The target is coatomer subunit zeta from Ochrophyta.

Target sequence: MTAPLLPLVKCVLILDDDGGRVSTKYYDKDSFGTHSVQTDFEDKLWKKTKNINARSEADVVLLEDCVAVFRSGVDIHVYVVGSADENELILTLVLDALYDSLNALLRGQLDKRTLLDNLALVLLAVDELCDGGKILEVDPSAITNRVLMKGATGGPPPMTELTIQQAIATAKEEFIRRMGN

Starting nanobody, numbered sequentially along the chain: QVQLVESGGGLVQAGDSLRLACAASGITLRNYVVGWFRQAPGKEREYIARINRGDGTTYYADSVKGRYTISRDNAKNTAYLQMNSLKPEDTANYYCAAVGYEKAGGVVEFVLYWGQGTQVTVSS

Folding the sequences together gives this model.
Amino acid sequence: MTAPLLPLVKCVLILDDDGGRVSTKYYDKDSFGTHSVQTDFEDKLWKKTKNINARSEADVVLLEDCVAVFRSGVDIHVYVVGSADENELILTLVLDALYDSLNALLRGQLDKRTLLDNLALVLLAVDELCDGGKILEVDPSAITNRVLMKGATGGPPPMTELTIQQAIATAKEEFIRRMGN
Amino acid sequence: QVQLVESGGGLVQAGDSLRLACAASGITLRNYVVGWFRQAPGKEREYIARINRGDGTTYYADSVKGRYTISRDNAKNTAYLQMNSLKPEDTANYYCAAVGYEKAGGVVEFVLYWGQGTQVTVSS
Repeated sequence: MTAPLLPLVKCVLILDDDGGRVSTKYYDKDSFGTHSVQTDFEDKLWKKTKNINARSEADVVLLEDCVAVFRSGVDIHVYVVGSADENELILTLVLDALYDSLNALLRGQLDKRTLLDNLALVLLAVDELCDGGKILEVDPSAITNRVLMKGATGGPPPMTELTIQQAIATAKEEFIRRMGN
Repeated sequence: QVQLVESGGGLVQAGDSLRLACAASGITLRNYVVGWFRQAPGKEREYIARINRGDGTTYYADSVKGRYTISRDNAKNTAYLQMNSLKPEDTANYYCAAVGYEKAGGVVEFVLYWGQGTQVTVSS
């Protein structure tokens, strides 16, 4: 039986070792419509995952009616969350696309300080991965290439918390660094 | 008429090895991501291993890393899970899954197939 799937991502989260936000993107506004619902979910998710070793490979947890796949860096945790009915292998492909593209963009320095210093690149990568919960890309190289092109040549990043000028400068610095290798 | 059929399960003693097979028909496994999952009685299903399309990268859960090896034989259209140094905690029903994907209209579309499972029981 062949059944084409269009899985939906509910949110993409990056939390620090204390469960604090580094970057979040919520697509499912019905389930996660308020800040307090979001932060309560993040706290529960972090508490459930903080003692699981997911440094090398992704791991999976169920929380409420969601499934979350996650990988951990030095001091951060990256989560891709879908409905409990979504397939973990598919969500892990999405997670690995994001994690590996961020790792490449940041030259292997996938830690909280580096993520915060390069938030424009992080947010661009999340937007190349996923829009409105729909998965747009699972090839890390494709994500990386499009982020660098937007940062070097394109318009402003879609960030309201950073100035357009500051975000462009950050993306240009990353682009120059990668070109100099 | 796509089928994934697991085989190779059984009853073994702690420390033994087993090789599970996932034979596919109706698809070409080389073009699919293959994953292995397991579910022990009364527990949630656990994602344990993956091999990407072609001869791609492998991934393992920490609970099995260093003891399990996933591989694929494209000529036989079969994926394998080699399980070494088995522990009673490895007792579970083991399932393979195959995921295909391609971009269509700006989004990625997926297809997912599951096997029926094969039981592995490790006695102490």

All structures and binding effects described here are computed, not measured.

## Round 1

Q: What does Y101F, in CDR3, do to the starting nanobody, the first reference?

A: Predicted affinity decreases sharply. Tyr101 rests against target Leu93 and Val138, whereas the variant cannot be placed reliably. Only a hydroxyl is removed, and these contacts do not explain its importance.

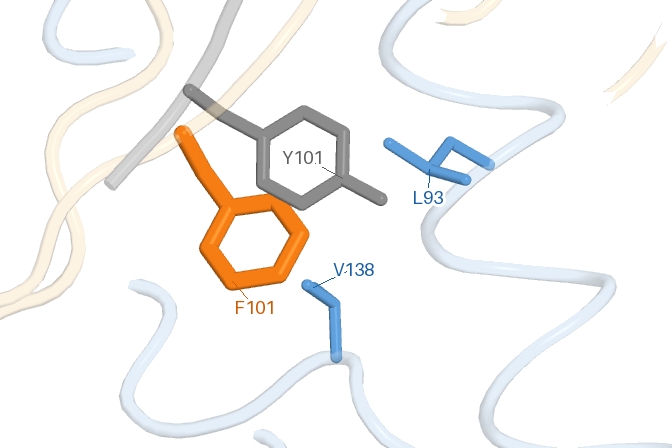
Y101F beside target Leu93 and Val138, with the old side chain gray, the new one orange and target residues blue. In every panel, a dashed line is a polar contact in that particular model; a bond that most other predictions lack is treated as absent in the text.

## Round 2

Q: How does L112K, also in CDR3, compare with the reference?

A: Predicted affinity is lower. Leu112 touches target Leu5 and Asn87, while lysine meets Ile90 instead. Binder Phe110 also loses its backbone hydrogen bond to target Leu5, which may add to the cost.

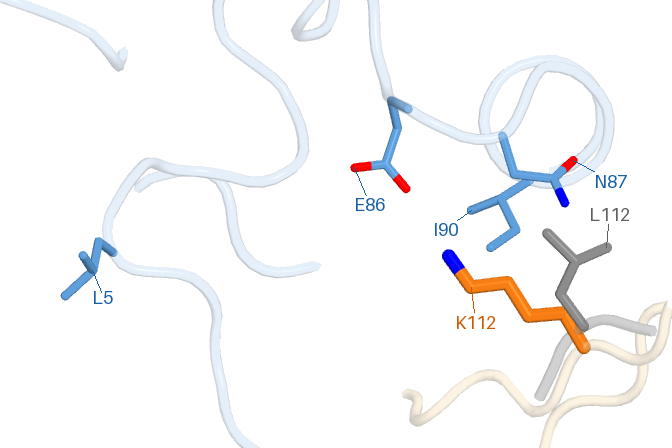
L112K with target Leu5, Glu86, Asn87 and Ile90.

## Round 3

Q: R50E reverses a charge in CDR2. What follows?

A: A large decrease in predicted affinity. Arg50 lies against target Leu89 and forms a salt bridge with Asp96. The variant has no dependable binding model, plausibly because glutamate turns that attraction into repulsion.

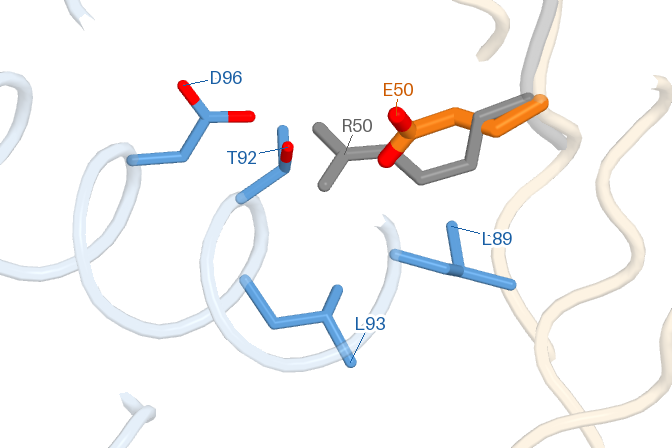
R50E overlaid on the reference pose, near target Leu89 and Asp96.

## Round 4

Q: What happens when Y101R puts a positive charge in CDR3?

A: Predicted affinity is much lower. No convincing complex emerges to replace the tyrosine's packing against target Leu93 and Val138. Together with Y101F, this suggests that both ring and hydroxyl matter.

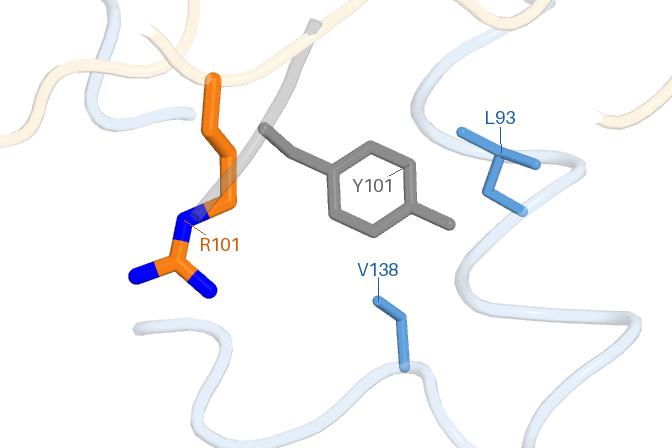
Y101R overlaid on the reference pose, with target Leu93 and Val138.

## Round 5

Q: How does the CDR3 substitution V111E fare?

A: Predicted affinity is essentially unchanged, and the reference stays. Val111 only grazes target Thr2 and Pro4, so there is probably little to lose. Glutamate finds no lasting partner, although binder Tyr59 gains a hydrogen bond to target Asp100.

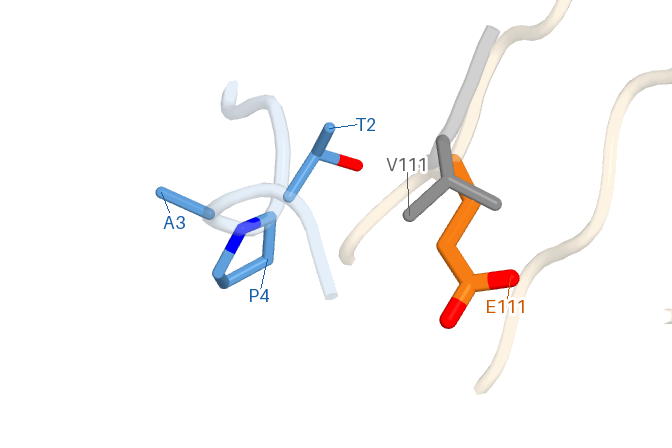
V111E near target Thr2, Ala3 and Pro4.

## Round 6

Q: What does V108E, the same exchange elsewhere in CDR3, do?

A: It greatly decreases predicted affinity. Val108 pairs its backbone with target Ile135 and nestles against Ile135, Leu136 and Glu137. The variant has no reliable pose, perhaps because an acid suits neither the hydrophobic neighbours nor Glu137.

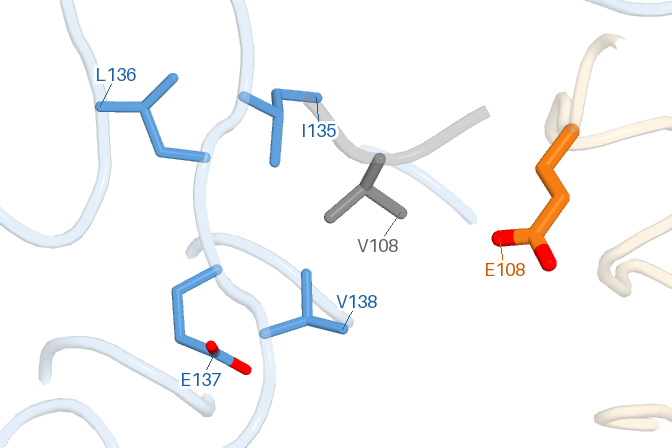
V108E overlaid on the reference pose, along target Ile135 to Val138.

## Round 7

Q: What comes of changing two CDR3 residues, G100T+L112E?

A: Predicted affinity increases, and this becomes the reference. Glu112 hydrogen-bonds to target Asn87, an amide that leucine could only lean on. Position 100 has no persistent contact before or after.

Binder Tyr59 gains a hydrogen bond to target Asp59, and binder Phe110 trades its backbone bond with target Leu5 for packing against Leu8 and Leu93. Binder Val33 and Tyr101 let go of target Leu89 and Leu93, respectively. Neither substitution can be credited alone.

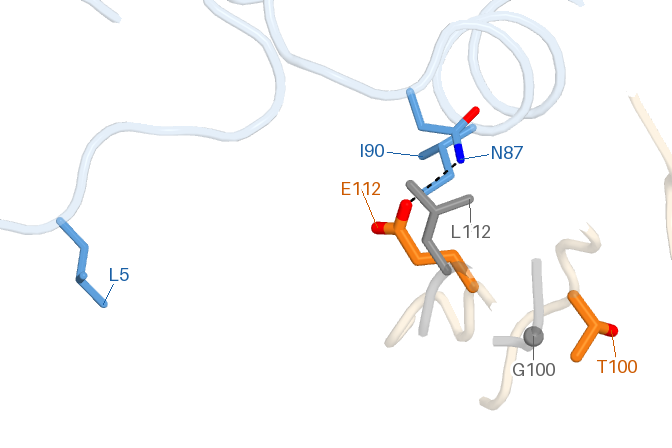
G100T+L112E with target Leu5, Asn87 and Ile90.

## Round 8

Q: How does the new reference respond to V108D in CDR3?

A: Its predicted affinity decreases steeply. Aspartate merely brushes target Leu136, giving up valine's packing and backbone bond to Ile135. A new hydrogen bond from binder Tyr101 to the Ile135 backbone does not compensate. Both acids seem poorly matched to this site.

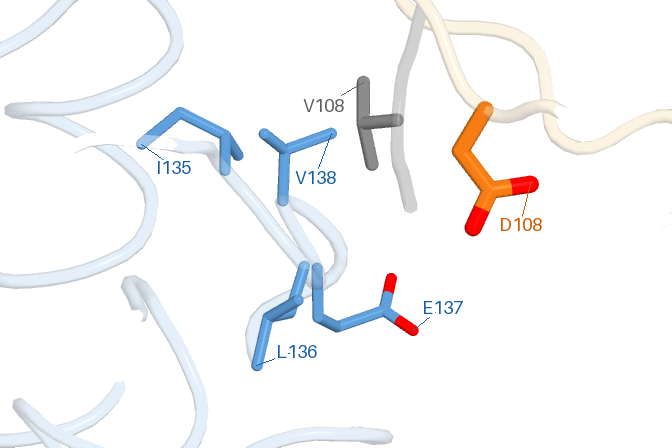
V108D along target Ile135 to Val138.

## Round 9

Q: V108Y+F110S adds one ring to CDR3 and removes another. What is the net effect?

A: Predicted affinity is far lower. Tyr108 hydrogen-bonds to target Glu137 but loses the backbone pairing with Ile135, and binder Lys103 loses its salt bridge to Glu137. Phe110 fills a hydrophobic patch of target Leu8, Ile90, Leu93, Val94, Ile135 and Val138, where small, polar serine reaches only Ile90. Either substitution could be responsible.

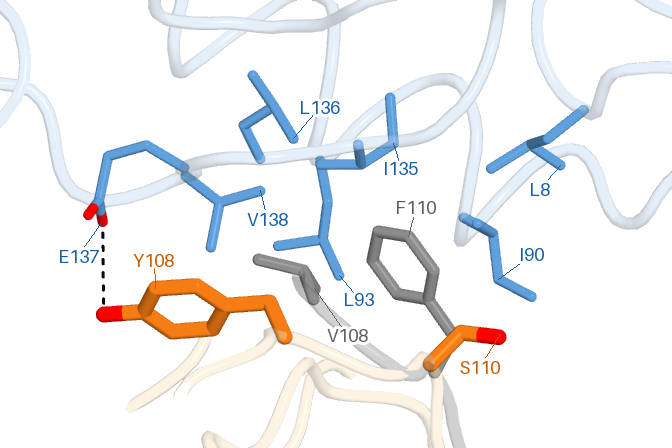
V108Y+F110S with target Leu8, Ile90, Leu93 and Ile135 to Val138.

## Round 10

Q: What results from the CDR2 charge reversal R53E?

A: Predicted affinity decreases greatly. Neither side chain steadily engages the target, yet the nanobody shifts. Its Phe37, Tyr59 and Phe110 lose interactions with target Leu89, Asp59 and Leu93, respectively. Local contacts do not explain the movement.

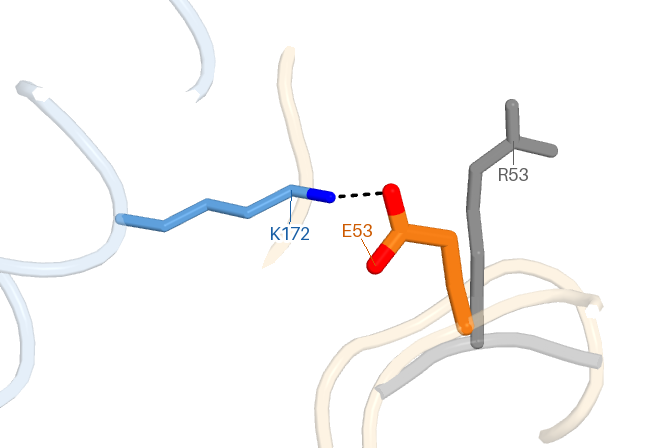
R53E near target Lys172, with the reference binder overlaid on the new pose.

## Round 11

Q: Where does T57K, in CDR2, leave the design?

A: With lower predicted affinity. Thr57 hydrogen-bonds to target Glu57, while lysine holds no contact despite its complementary charge, possibly because it is too long. Binder Tyr59 also loses its bond to target Asp59, and binder Phe110 parts from target Val94.

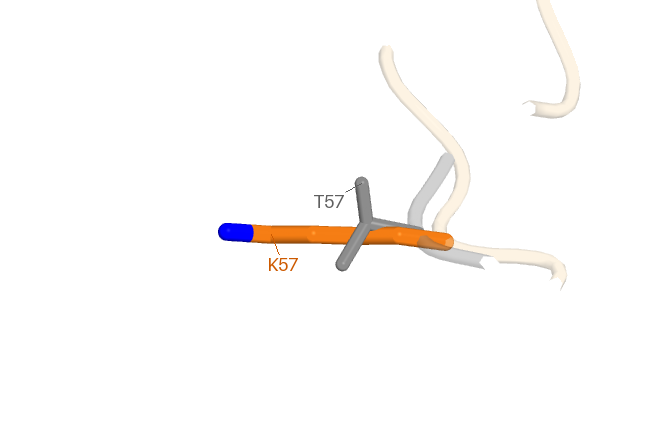
T57K, with the reference binder overlaid on the new pose.

## Round 12

Q: R53G removes a CDR2 side chain. What happens?

A: Predicted affinity is higher, making this the reference. Arg53 has no regular partner, but Gly53 and its neighbour Gly54 form backbone hydrogen bonds with target Arg178. Binder Asp55 settles against target Arg177 and bonds to its backbone too. Glycine's small size and flexibility probably let the main chains meet.

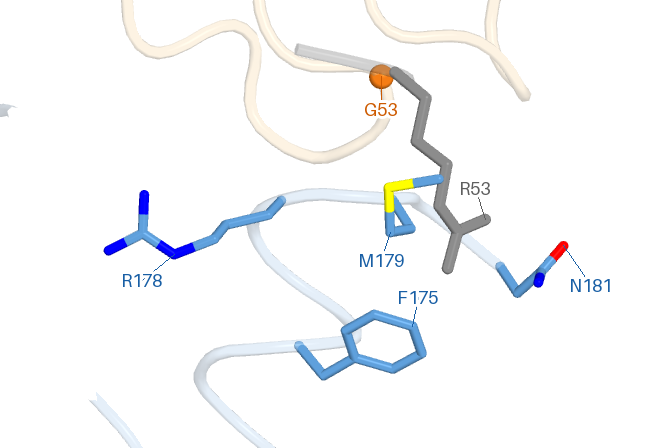
R53G with target Phe175, Arg178, Met179 and Asn181.

## Round 13

Q: How does N52W+Y101V, spanning CDR2 and CDR3, compare?

A: Predicted affinity is much lower. Trp52 loses asparagine's contact with target Arg178, and binder Gly53 loses its backbone bond there. Val101 keeps target Val138 but lacks tyrosine's reach to Phe175 and Met179. Binder Arg50 also switches its salt bridge from target Glu57 to Asp96. Both substitutions may contribute.

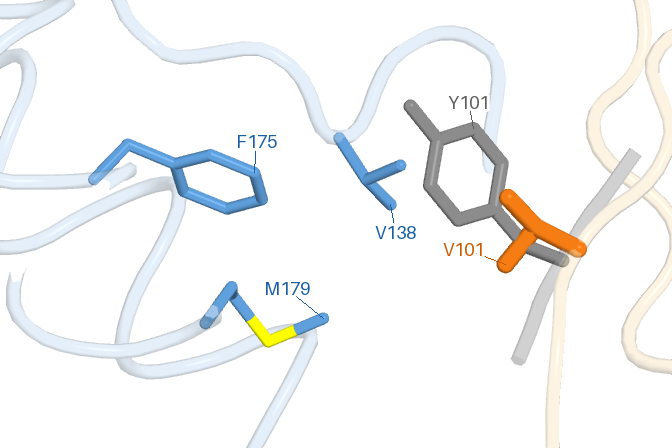
Y101V with target Val138, Phe175 and Met179.

## Round 14

Q: V99M lengthens a hydrophobic side chain in CDR3. With what result?

A: There is a steep decrease in predicted affinity. Val99 sits against the target helix at Leu89 and Ile90, and the variant cannot be positioned with confidence. The space may be too tight for methionine.

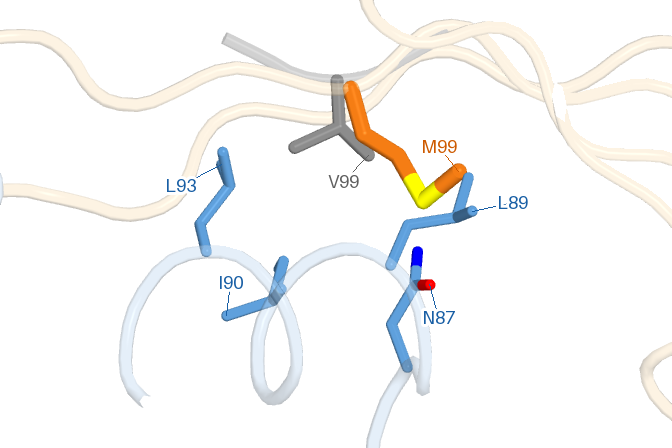
V99M overlaid on the reference pose, with target Asn87, Leu89, Ile90 and Leu93.

## Round 15

Q: What is the effect of R30M+G53L, in CDR1 and CDR2?

A: Predicted affinity decreases. Arg30 only skims target Met179, and Met30 has no stable contact. Leu53 touches Met179 but gives up glycine's backbone bond with target Arg178. That exchange is a likely cause, though it is not tested alone.

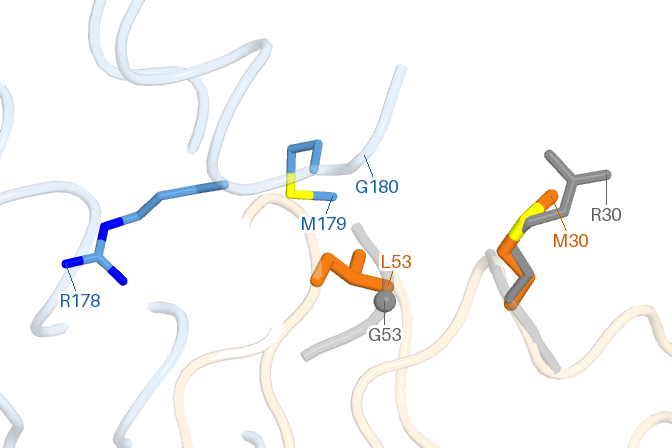
R30M+G53L with target Arg178, Met179 and Gly180.

## Round 16

Q: How does N52D+G53R, a pair of neighbours in CDR2, fare?

A: It lowers predicted affinity. Asp52 loses asparagine's contact with target Arg178, and Arg53 scarcely reaches target Leu93. The backbone bonds from binder residues 53 to 55 disappear, consistent with a need for glycine, although Asp52 may share the blame.

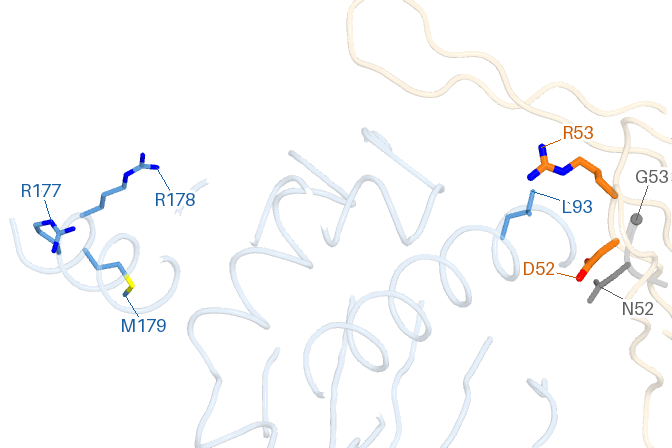
N52D+G53R with target Leu93, Arg177, Arg178 and Met179.

## What the predictions favor

The best design comes from round 12 and carries R53G+G100T+L112E. Its predicted affinity is far higher than the starting nanobody's, and its interface is modelled with confidence.

Final sequence: QVQLVESGGGLVQAGDSLRLACAASGITLRNYVVGWFRQAPGKEREYIARINGGDGTTYYADSVKGRYTISRDNAKNTAYLQMNSLKPEDTANYYCAAVTYEKAGGVVEFVEYWGQGTQVTVSS

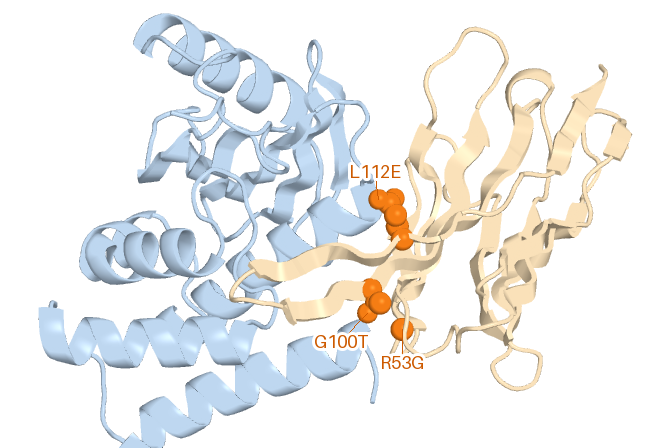
The final complex, with the target pale blue, the binder pale orange and the side chains changed by R53G+G100T+L112E as orange spheres.

The predictions favor a closely fitted hydrophobic core in CDR3: compact Val99 against target Leu89 and Ile90, aromatic Phe110 between that helix and Ile135, and Val108 pairing its backbone with Ile135. At binder position 101, tyrosine outperforms every replacement tried. Framework Phe37 and Tyr47 add cover for target Leu89.

Around this core, the models favor complementary polar groups. Binder Arg45, Arg50 and Lys103 pair with target Glu88, Glu57 and Glu137, while binder Tyr59 and Glu112 hydrogen-bond to target Asp59 and Asn87. In CDR2, threonine suits position 57, and glycine at 53 appears to allow backbone bonding to target Arg177 and Arg178.

The predictions argue against acids at binder positions 50, 53 and 108, lysine at 57 or 112, and extra length at 99. Less certainly, since the evidence comes from paired substitutions, they also disfavor replacing Asn52 or shrinking Phe110.